Student: The target is transcription factor Pcc1 from Candidatus Lokiarchaeota archaeon.

Target sequence: MSEISNYTIESRVKFNFSTSKLCNLSYNSFSPEMRDLDTKRSKTTMEKRDNSLIFTIQATDITAFRASVNDLIMFGKIIDDCMEIINNP

Starting minibinder: MDDEALNKSSYEFSFSIKGKNNFDIDITVKVNVSSPDEERALLEGDSSSESESEMVVEVLSIVLEVAEDFGDEPGVEKVKRLLKRLEAA

Co-folded model of the target and the binder:
Amino acid sequence: MSEISNYTIESRVKFNFSTSKLCNLSYNSFSPEMRDLDTKRSKTTMEKRDNSLIFTIQATDITAFRASVNDLIMFGKIIDDCMEIINNP
Amino acid sequence: MDDEALNKSSYEFSFSIKGKNNFDIDITVKVNVSSPDEERALLEGDSSSESESEMVVEVLSIVLEVAEDFGDEPGVEKVKRLLKRLEAA
Repeated sequence: MSEISNYTIESRVKFNFSTSKLCNLSYNSFSPEMRDLDTKRSKTTMEKRDNSLIFTIQATDITAFRASVNDLIMFGKIIDDCMEIINNP
Repeated sequence: MDDEALNKSSYEFSFSIKGKNNFDIDITVKVNVSSPDEERALLEGDSSSESESEMVVEVLSIVLEVAEDFGDEPGVEKVKRLLKRLEAA
């Protein structure tokens, strides 16, 4: 344990995919971006489970939480747009 | 949209955002009070004696942003309606 749990806000943002192929593509796209999601006041971790990506965001205040969620969602939206093109020929 | 789950020493909110594209998003936000000073700071914000929690408004605002980013029109309308109710009270 590297930290005492003093985070004010903890959130799980779960992306539920219809296929493992889409889940794996998303996982590979997010992996290099994960370092950019962390800030001094928030940490974001990602795990893949079944056909879902689960992001756990821990933030010390609501402002830091909002910033981390916005960054995560912005990248997720880009991936979703790309997948729409691939998955709906 | 799921009902909010309220616990004794923390506040927990769960929302489901239906994407038009390739995945759905489940968001759970848990607000923990880990010390009396932090609890007082959270409660003594600008919301004071209002019947609504400032934290609820902030969480709904974040959920609205996610629903807008993923194009969940029913989710956007539902959250906007809730926010207007809280603001008008």

All structures and effects on binding here are computed, not measured.

How do the binder changes Gly19Ala and Glu38Pro affect the predicted favourability of binding?

Tutor: It is essentially unaffected. Gly19 has no steady contact, and alanine's added methyl only grazes target Asp80. Position 38, in the first helix, stays out of contact either way. We keep the starting design.

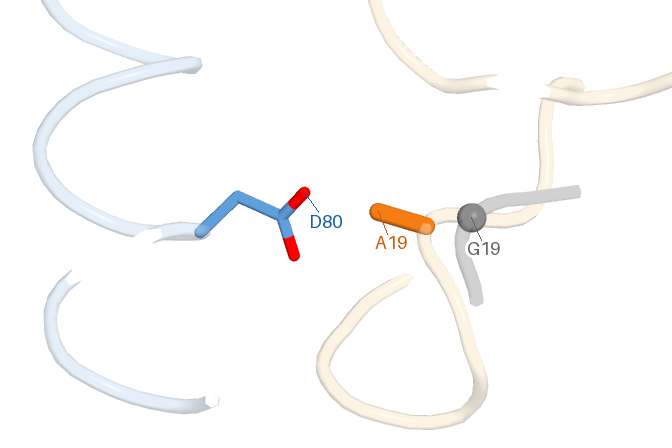
Gly19Ala beside target Asp80, with old side chains gray, new ones orange and target residues blue. These views use one predicted model apiece and draw its polar contacts as dashes; the text follows the consensus of the predictions, so the two can differ.

Student: What consequence do Ile17Val and Ile62Val have?

Tutor: Predicted binding is about unchanged, so neither is kept. Position 17 makes no steady contact before or after. Binder Ile62, in the second helix, lies against the target's own Ile62, Phe65, Arg66 and Val69. The shorter valine loses target Ile62 but holds the rest, which apparently suffices.

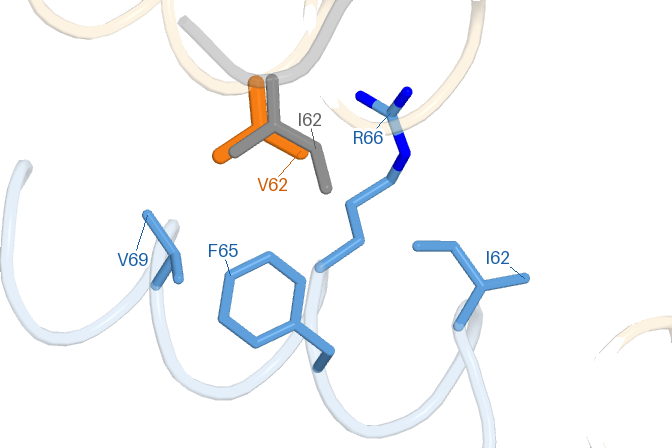
Ile62Val with target Ile62, Phe65, Arg66 and Val69.

Student: Evaluate Phe23Pro with Lys30Leu: better binder, worse or equivalent?

Tutor: Worse, by prediction, so both are dropped. In the second strand, Phe23 rests against target Phe15, Phe17 and Asp80, and proline loses all of that. Position 30 trades backbone pairing with target Glu10 for bonds to Ser11 and Arg12, suggesting that the strand slips. Proline suits strands poorly and is the likelier cause, though it isn't tested alone.

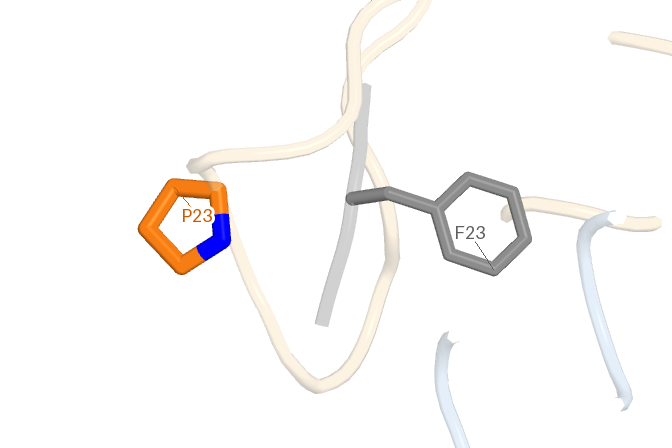
Phe23Pro, with the earlier binder overlaid on the new pose and no target residue near enough to draw.

Student: Could Gly19Ala with Asp69Ala give a tighter hold?

Tutor: Yes, the predicted hold is tighter, and this becomes the best design so far. Ala19 again brushes target Asp80, and binder Phe23 gains contact with target Ile79. Position 69 touches target Ile73 as either residue, but alanine spares that hydrophobic side chain a charged neighbour. Since the earlier Gly19Ala mutant showed no gain, Asp69Ala may matter more, though neither is isolated.

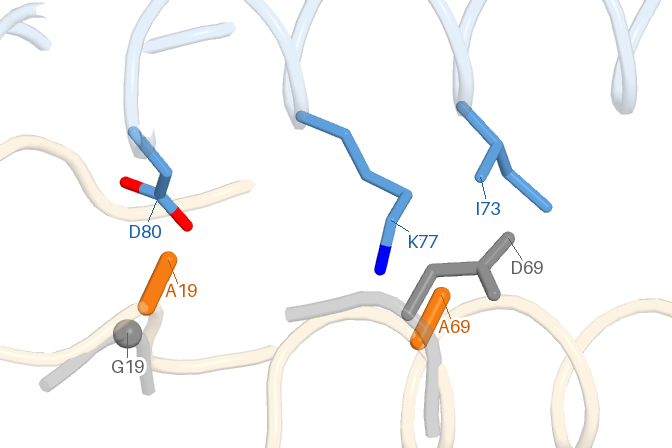
Asp69Ala and Gly19Ala with target Ile73, Lys77 and Asp80.

Student: Carrying those forward, how does favourability respond to Val59Ala, Ile62Val and Glu65Asn?

Tutor: The prediction hardly moves, so none is kept. Position 59 skims target Ile62 before and after, while valine at binder position 62 again gives up that residue. Asn65 loses glutamate's salt bridge to target Arg66 and only grazes Ile73, so that bridge seems dispensable.

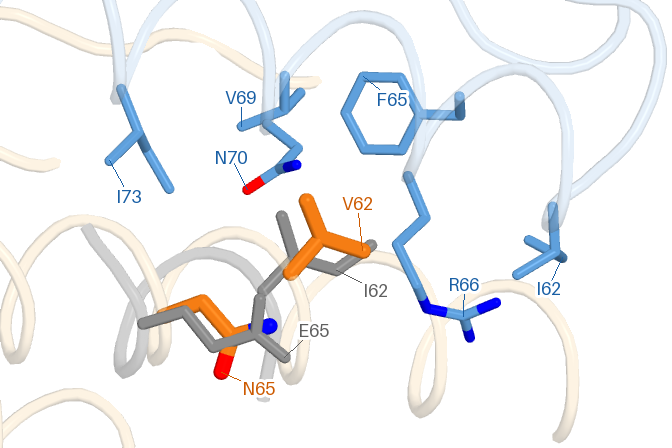
Ile62Val and Glu65Asn with target Ile62, Phe65, Arg66, Val69, Asn70 and Ile73.

Student: What do Asp24Ser, Asn32Ser and Ile62Val do to binding?

Tutor: Nothing appreciable is predicted, and the best design so far stands. Binder positions 24 and 32 pair with target Asn16 and Thr8 through the backbone, which serine does just as well. Ser24 adds hydrogen bonding to Asn16, while Val62 loses the same contact as before.

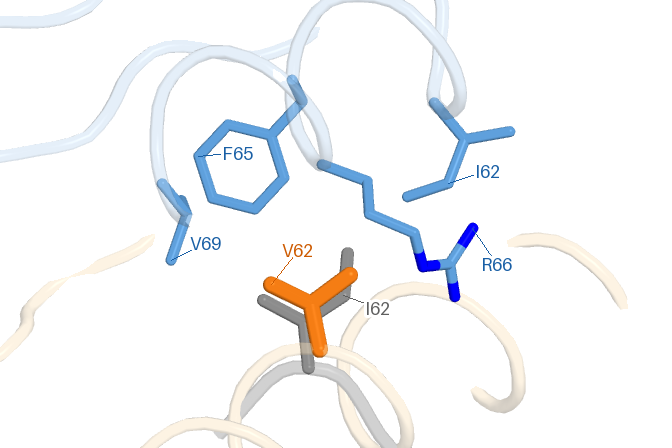
Ile62Val with target Ile62, Phe65, Arg66 and Val69.

Student: How would you rate Asp24Thr with Val29Asn?

Tutor: Equivalent in the prediction, so neither stays. Thr24 keeps the backbone pairing with target Asn16 and bonds further to it. Position 29 exchanges hydrophobic contact with target Phe65 for a hydrogen bond to Ser11. Binder Val59 now reaches Phe65, which may compensate.

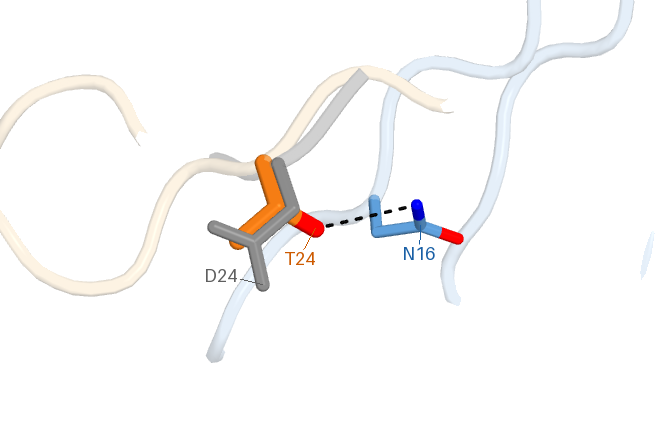
Asp24Thr beside target Asn16.

Student: Could Glu44Leu and Ile62Leu tighten the hold?

Tutor: No, the modelled hold is looser, and both are discarded. Leucine at 44, in the first helix, cannot make glutamate's hydrogen bond to target Thr63. Leu62 keeps target Phe65, Arg66 and Val69 but loses Ile62, and binder Ser61 loses its bond to Arg66. Valine retains the same partners without penalty, so if position 62 is responsible, leucine's different branching may be why.

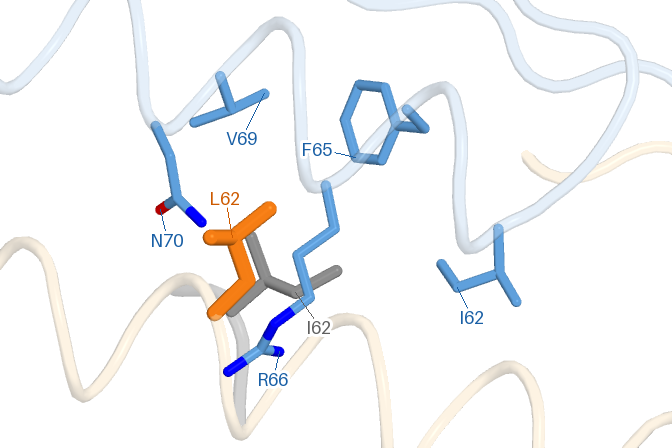
Ile62Leu with target Ile62, Phe65, Arg66, Val69 and Asn70.

Student: What happens to favourability with Leu42Tyr, Glu44Asn and Val59Ser?

Tutor: It is predicted to stay about level, so we keep none. Tyr42 loses leucine's contacts with target Thr8 and Asp61, Asn44 loses the Thr63 bond, and Ser59 only skims target Ile9, Ile62 and Phe65. The first helix thus seems to contribute little, which points toward Ile62Leu as the previous mutant's problem.

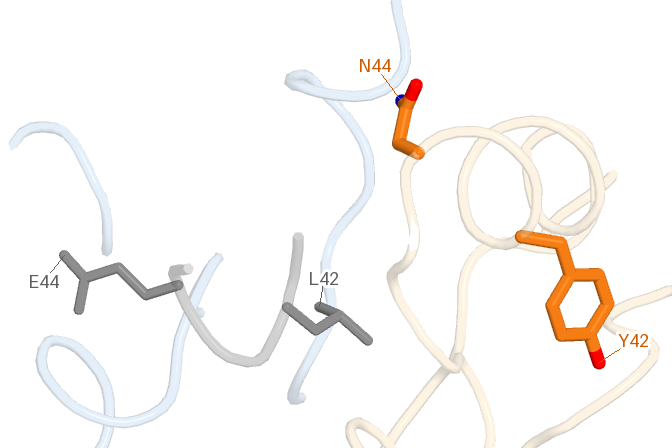
Leu42Tyr and Glu44Asn, with the earlier binder overlaid on the new pose and no target residue near enough to draw.

Student: What follows from Asn22Gly, Val29Thr and Ile62Val?

Tutor: Computed binding is much the same, and nothing is adopted. Asn22 bonds to target Asp80 and lies against Met83, whereas glycine makes only glancing contacts. Thr29 leaves target Phe65 and uses its hydroxyl group's polarity to suit Ser11, forming a hydrogen bond. Val62 behaves as before.

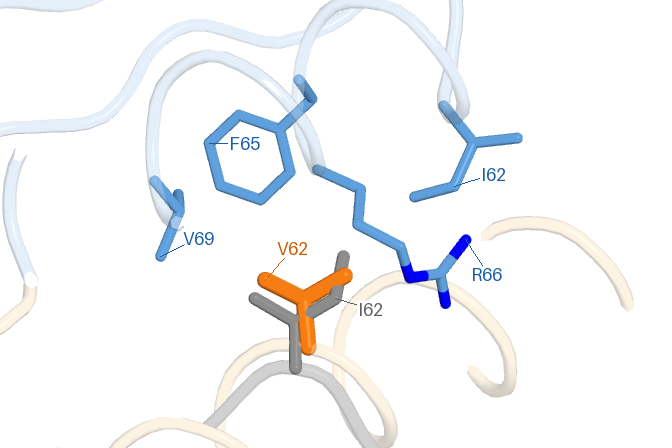
Ile62Val with target Ile62, Phe65, Arg66 and Val69.

Student: Is a mutant with Ile62Leu, Glu65Asn and Val66Glu better, worse or equivalent?

Tutor: Far worse, as predicted, so it is set aside. Leu62 loses target Ile62 and Val69, Asn65 loses the Arg66 salt bridge, and binder Ala69 leaves target Ile73. Glu66 still touches Ile73, but puts a charge where valine offered a hydrophobic partner. Glu65Asn was tolerated earlier, so suspicion falls on that charge and the leucine.

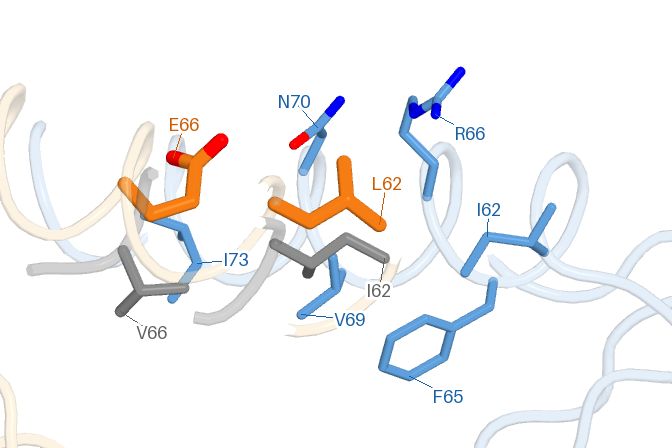
Ile62Leu and Val66Glu with target Ile62, Phe65, Arg66, Val69, Asn70 and Ile73.

Student: Might Lys20Arg, Glu58Pro and Ile62Ala grip more tightly?

Tutor: No, a looser grip is expected, and none is kept. Loop residue Lys20 only brushes target Glu84, while arginine forms salt bridges with it and Asp80. However, Pro58 loses the salt bridge to target Arg66 and may distort the helix, and little Ala62 no longer reaches target Ile62 or Val69. The helix's losses probably outweigh the loop's gains.

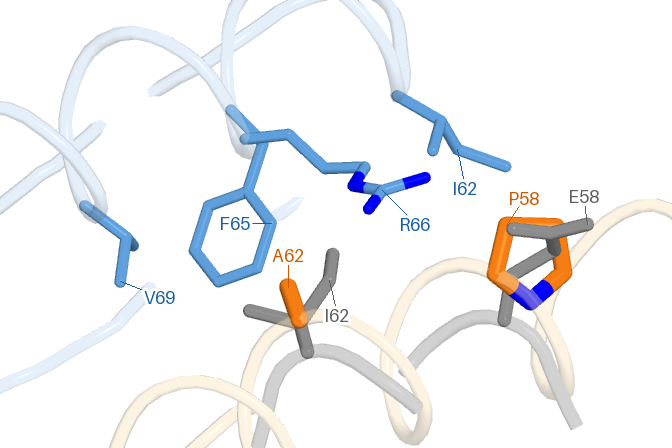
Ile62Ala and Glu58Pro with target Ile62, Phe65, Arg66 and Val69.

Student: How do Ala19Arg and Val31Glu affect favourability?

Tutor: It falls steeply in the prediction, so both are dropped. Arg19 goes beyond alanine's light touch, forming salt bridges with target Asp80 and Glu84. But Glu31 loses valine's hydrophobic contact with target Ile9 and merely grazes Thr8, while binder Phe23 and Ala69 lose target Ile79 and Ile73 respectively. A charge at 31 may unsettle the interface, though the arginine could share the blame.

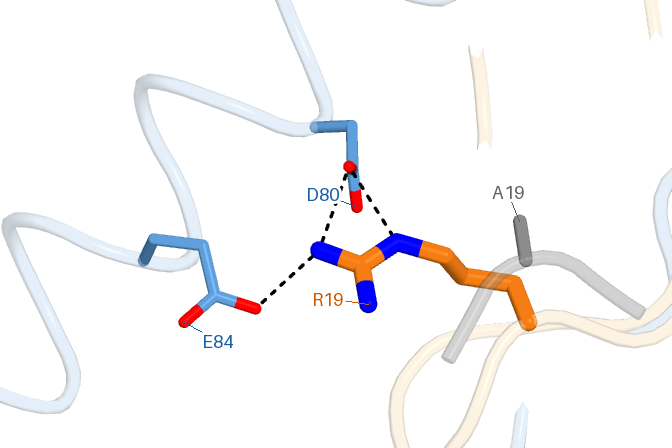
Ala19Arg with target Asp80 and Glu84.

Student: What consequence do Phe23Leu, Asn32Ser and Val33Phe have?

Tutor: Predicted binding becomes stronger, making this the best design so far. Leu23 gives up target Phe17, keeps Phe15, Gly76, Ile79 and Asp80, and adds Met83 and a backbone hydrogen bond to Asp80. Val33 had no steady contact, whereas the larger Phe33 reaches target Tyr7, ring against ring. Ser32 preserves the pairing with target Thr8. Better packing at both ends of the strand plausibly explains the gain, but no change is isolated.

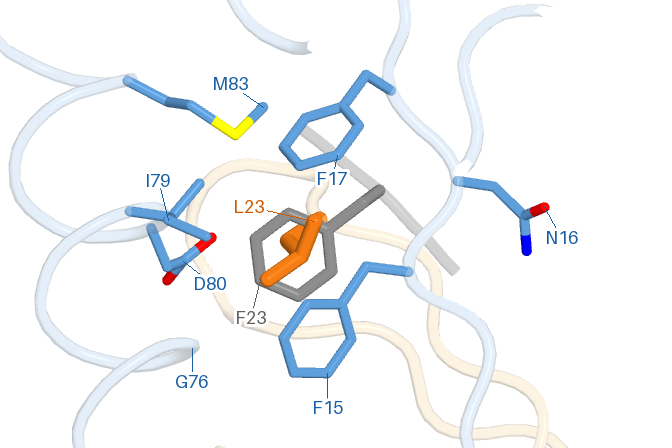
Phe23Leu with target Phe15, Asn16, Phe17, Gly76, Ile79, Asp80 and Met83.

Student: Building on that design, how do Val31Ile and Ser34Glu rate?

Tutor: Equivalent, by prediction, so neither is kept. Ile31 stays hydrophobic and skims target Thr8, as valine does here. Position 34 pairs with target Asn6 through its backbone, which glutamate preserves.

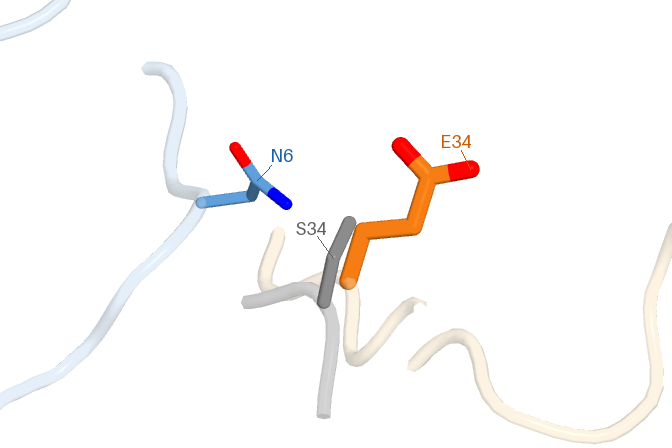
Ser34Glu beside target Asn6.

Student: Could Lys30Arg, Asp37Ile and Ser61Asp strengthen the hold?

Tutor: No, the modelled hold stays similar, and we adopt none. Arg30 keeps lysine's charge and its backbone pairing with target Glu10. Binder positions 37 and 61 have no steady target contact before or after.

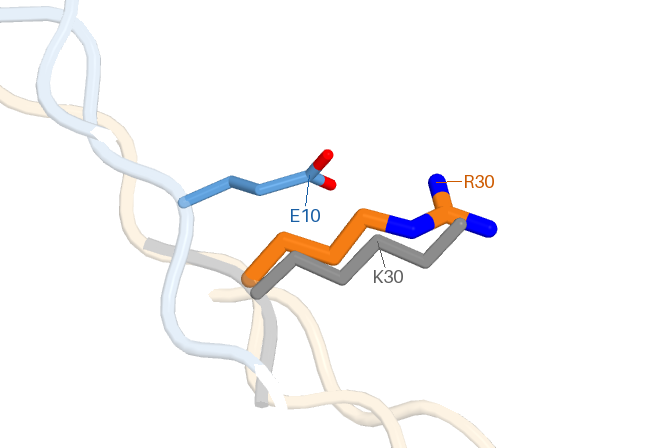
Lys30Arg beside target Glu10.

Student: Does favourability shift with Asp24Thr and Ile62Val?

Tutor: The prediction is about level, so the best design so far remains. Thr24 keeps the backbone bonds to target Asn16, and Val62 again loses target Ile62. Binder Glu58 and Ser61 regain bonds to target Arg66, perhaps offsetting the contacts with target Asp80 that binder Ala19 and Asn21 lose.

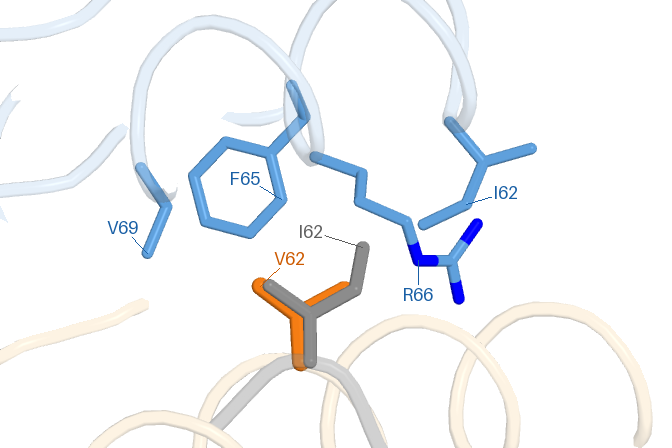
Ile62Val with target Ile62, Phe65, Arg66 and Val69.

Student: What do Asp26Lys, Phe33Lys and Ile62Leu do to binding?

Tutor: It is predicted to become much weaker, so none is kept. Lys26 retains backbone pairing with target Lys14, but loses aspartate's hydrogen bond to Asn16 and brings like charges together. Lys33 abandons the aromatic contact with target Tyr7, and Leu62 again loses target Ile62. Any of these could contribute.

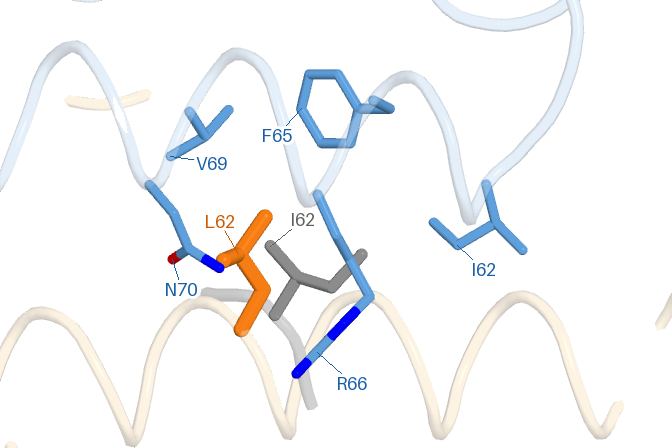
Ile62Leu with target Ile62, Phe65, Arg66, Val69 and Asn70.

Student: Which design is best overall?

Tutor: The one carrying Gly19Ala, Phe23Leu, Asn32Ser, Val33Phe and Asp69Ala. It is predicted to bind far better than the start, with a confidently modelled interface.

Final sequence: MDDEALNKSSYEFSFSIKAKNNLDIDITVKVSFSSPDEERALLEGDSSSESESEMVVEVLSIVLEVAEAFGDEPGVEKVKRLLKRLEAA

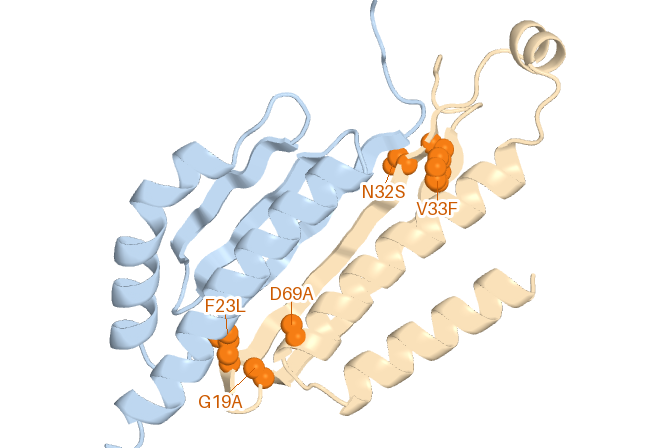
The final complex, with the target pale blue, the binder pale orange and side chains that differ from the start as orange spheres.

Student: What does this target want from a binder?

Tutor: The predictions favor a strand and a helix working together. The binder's even positions from 24 to 34 pair with the target's strand from Asn16 to Asn6. These are backbone bonds, and side chains at 24, 32 and 34 can vary. Hydrophobic residues flank and punctuate that pairing: Leu23 by target Phe15, Ile79 and Met83, Ile25 on Phe15, Ile27 on Val13, and Phe33 on Tyr7.

On the binder's helix, the predictions favor isoleucine or valine at 62, against target Phe65, Arg66 and Val69, and nonpolar Val66, Ala69 and Phe70 around target Ile73. Salt bridges seem secondary, since those to target Arg66 can be lost, and new ones to Asp80 and Glu84 do not rescue their mutants.

The changes to avoid, though each appears only in combination, are proline at 23 or 58, leucine or alanine at 62, lysine at 26, and charged side chains in place of the hydrophobic ones at 31, 33 and 66.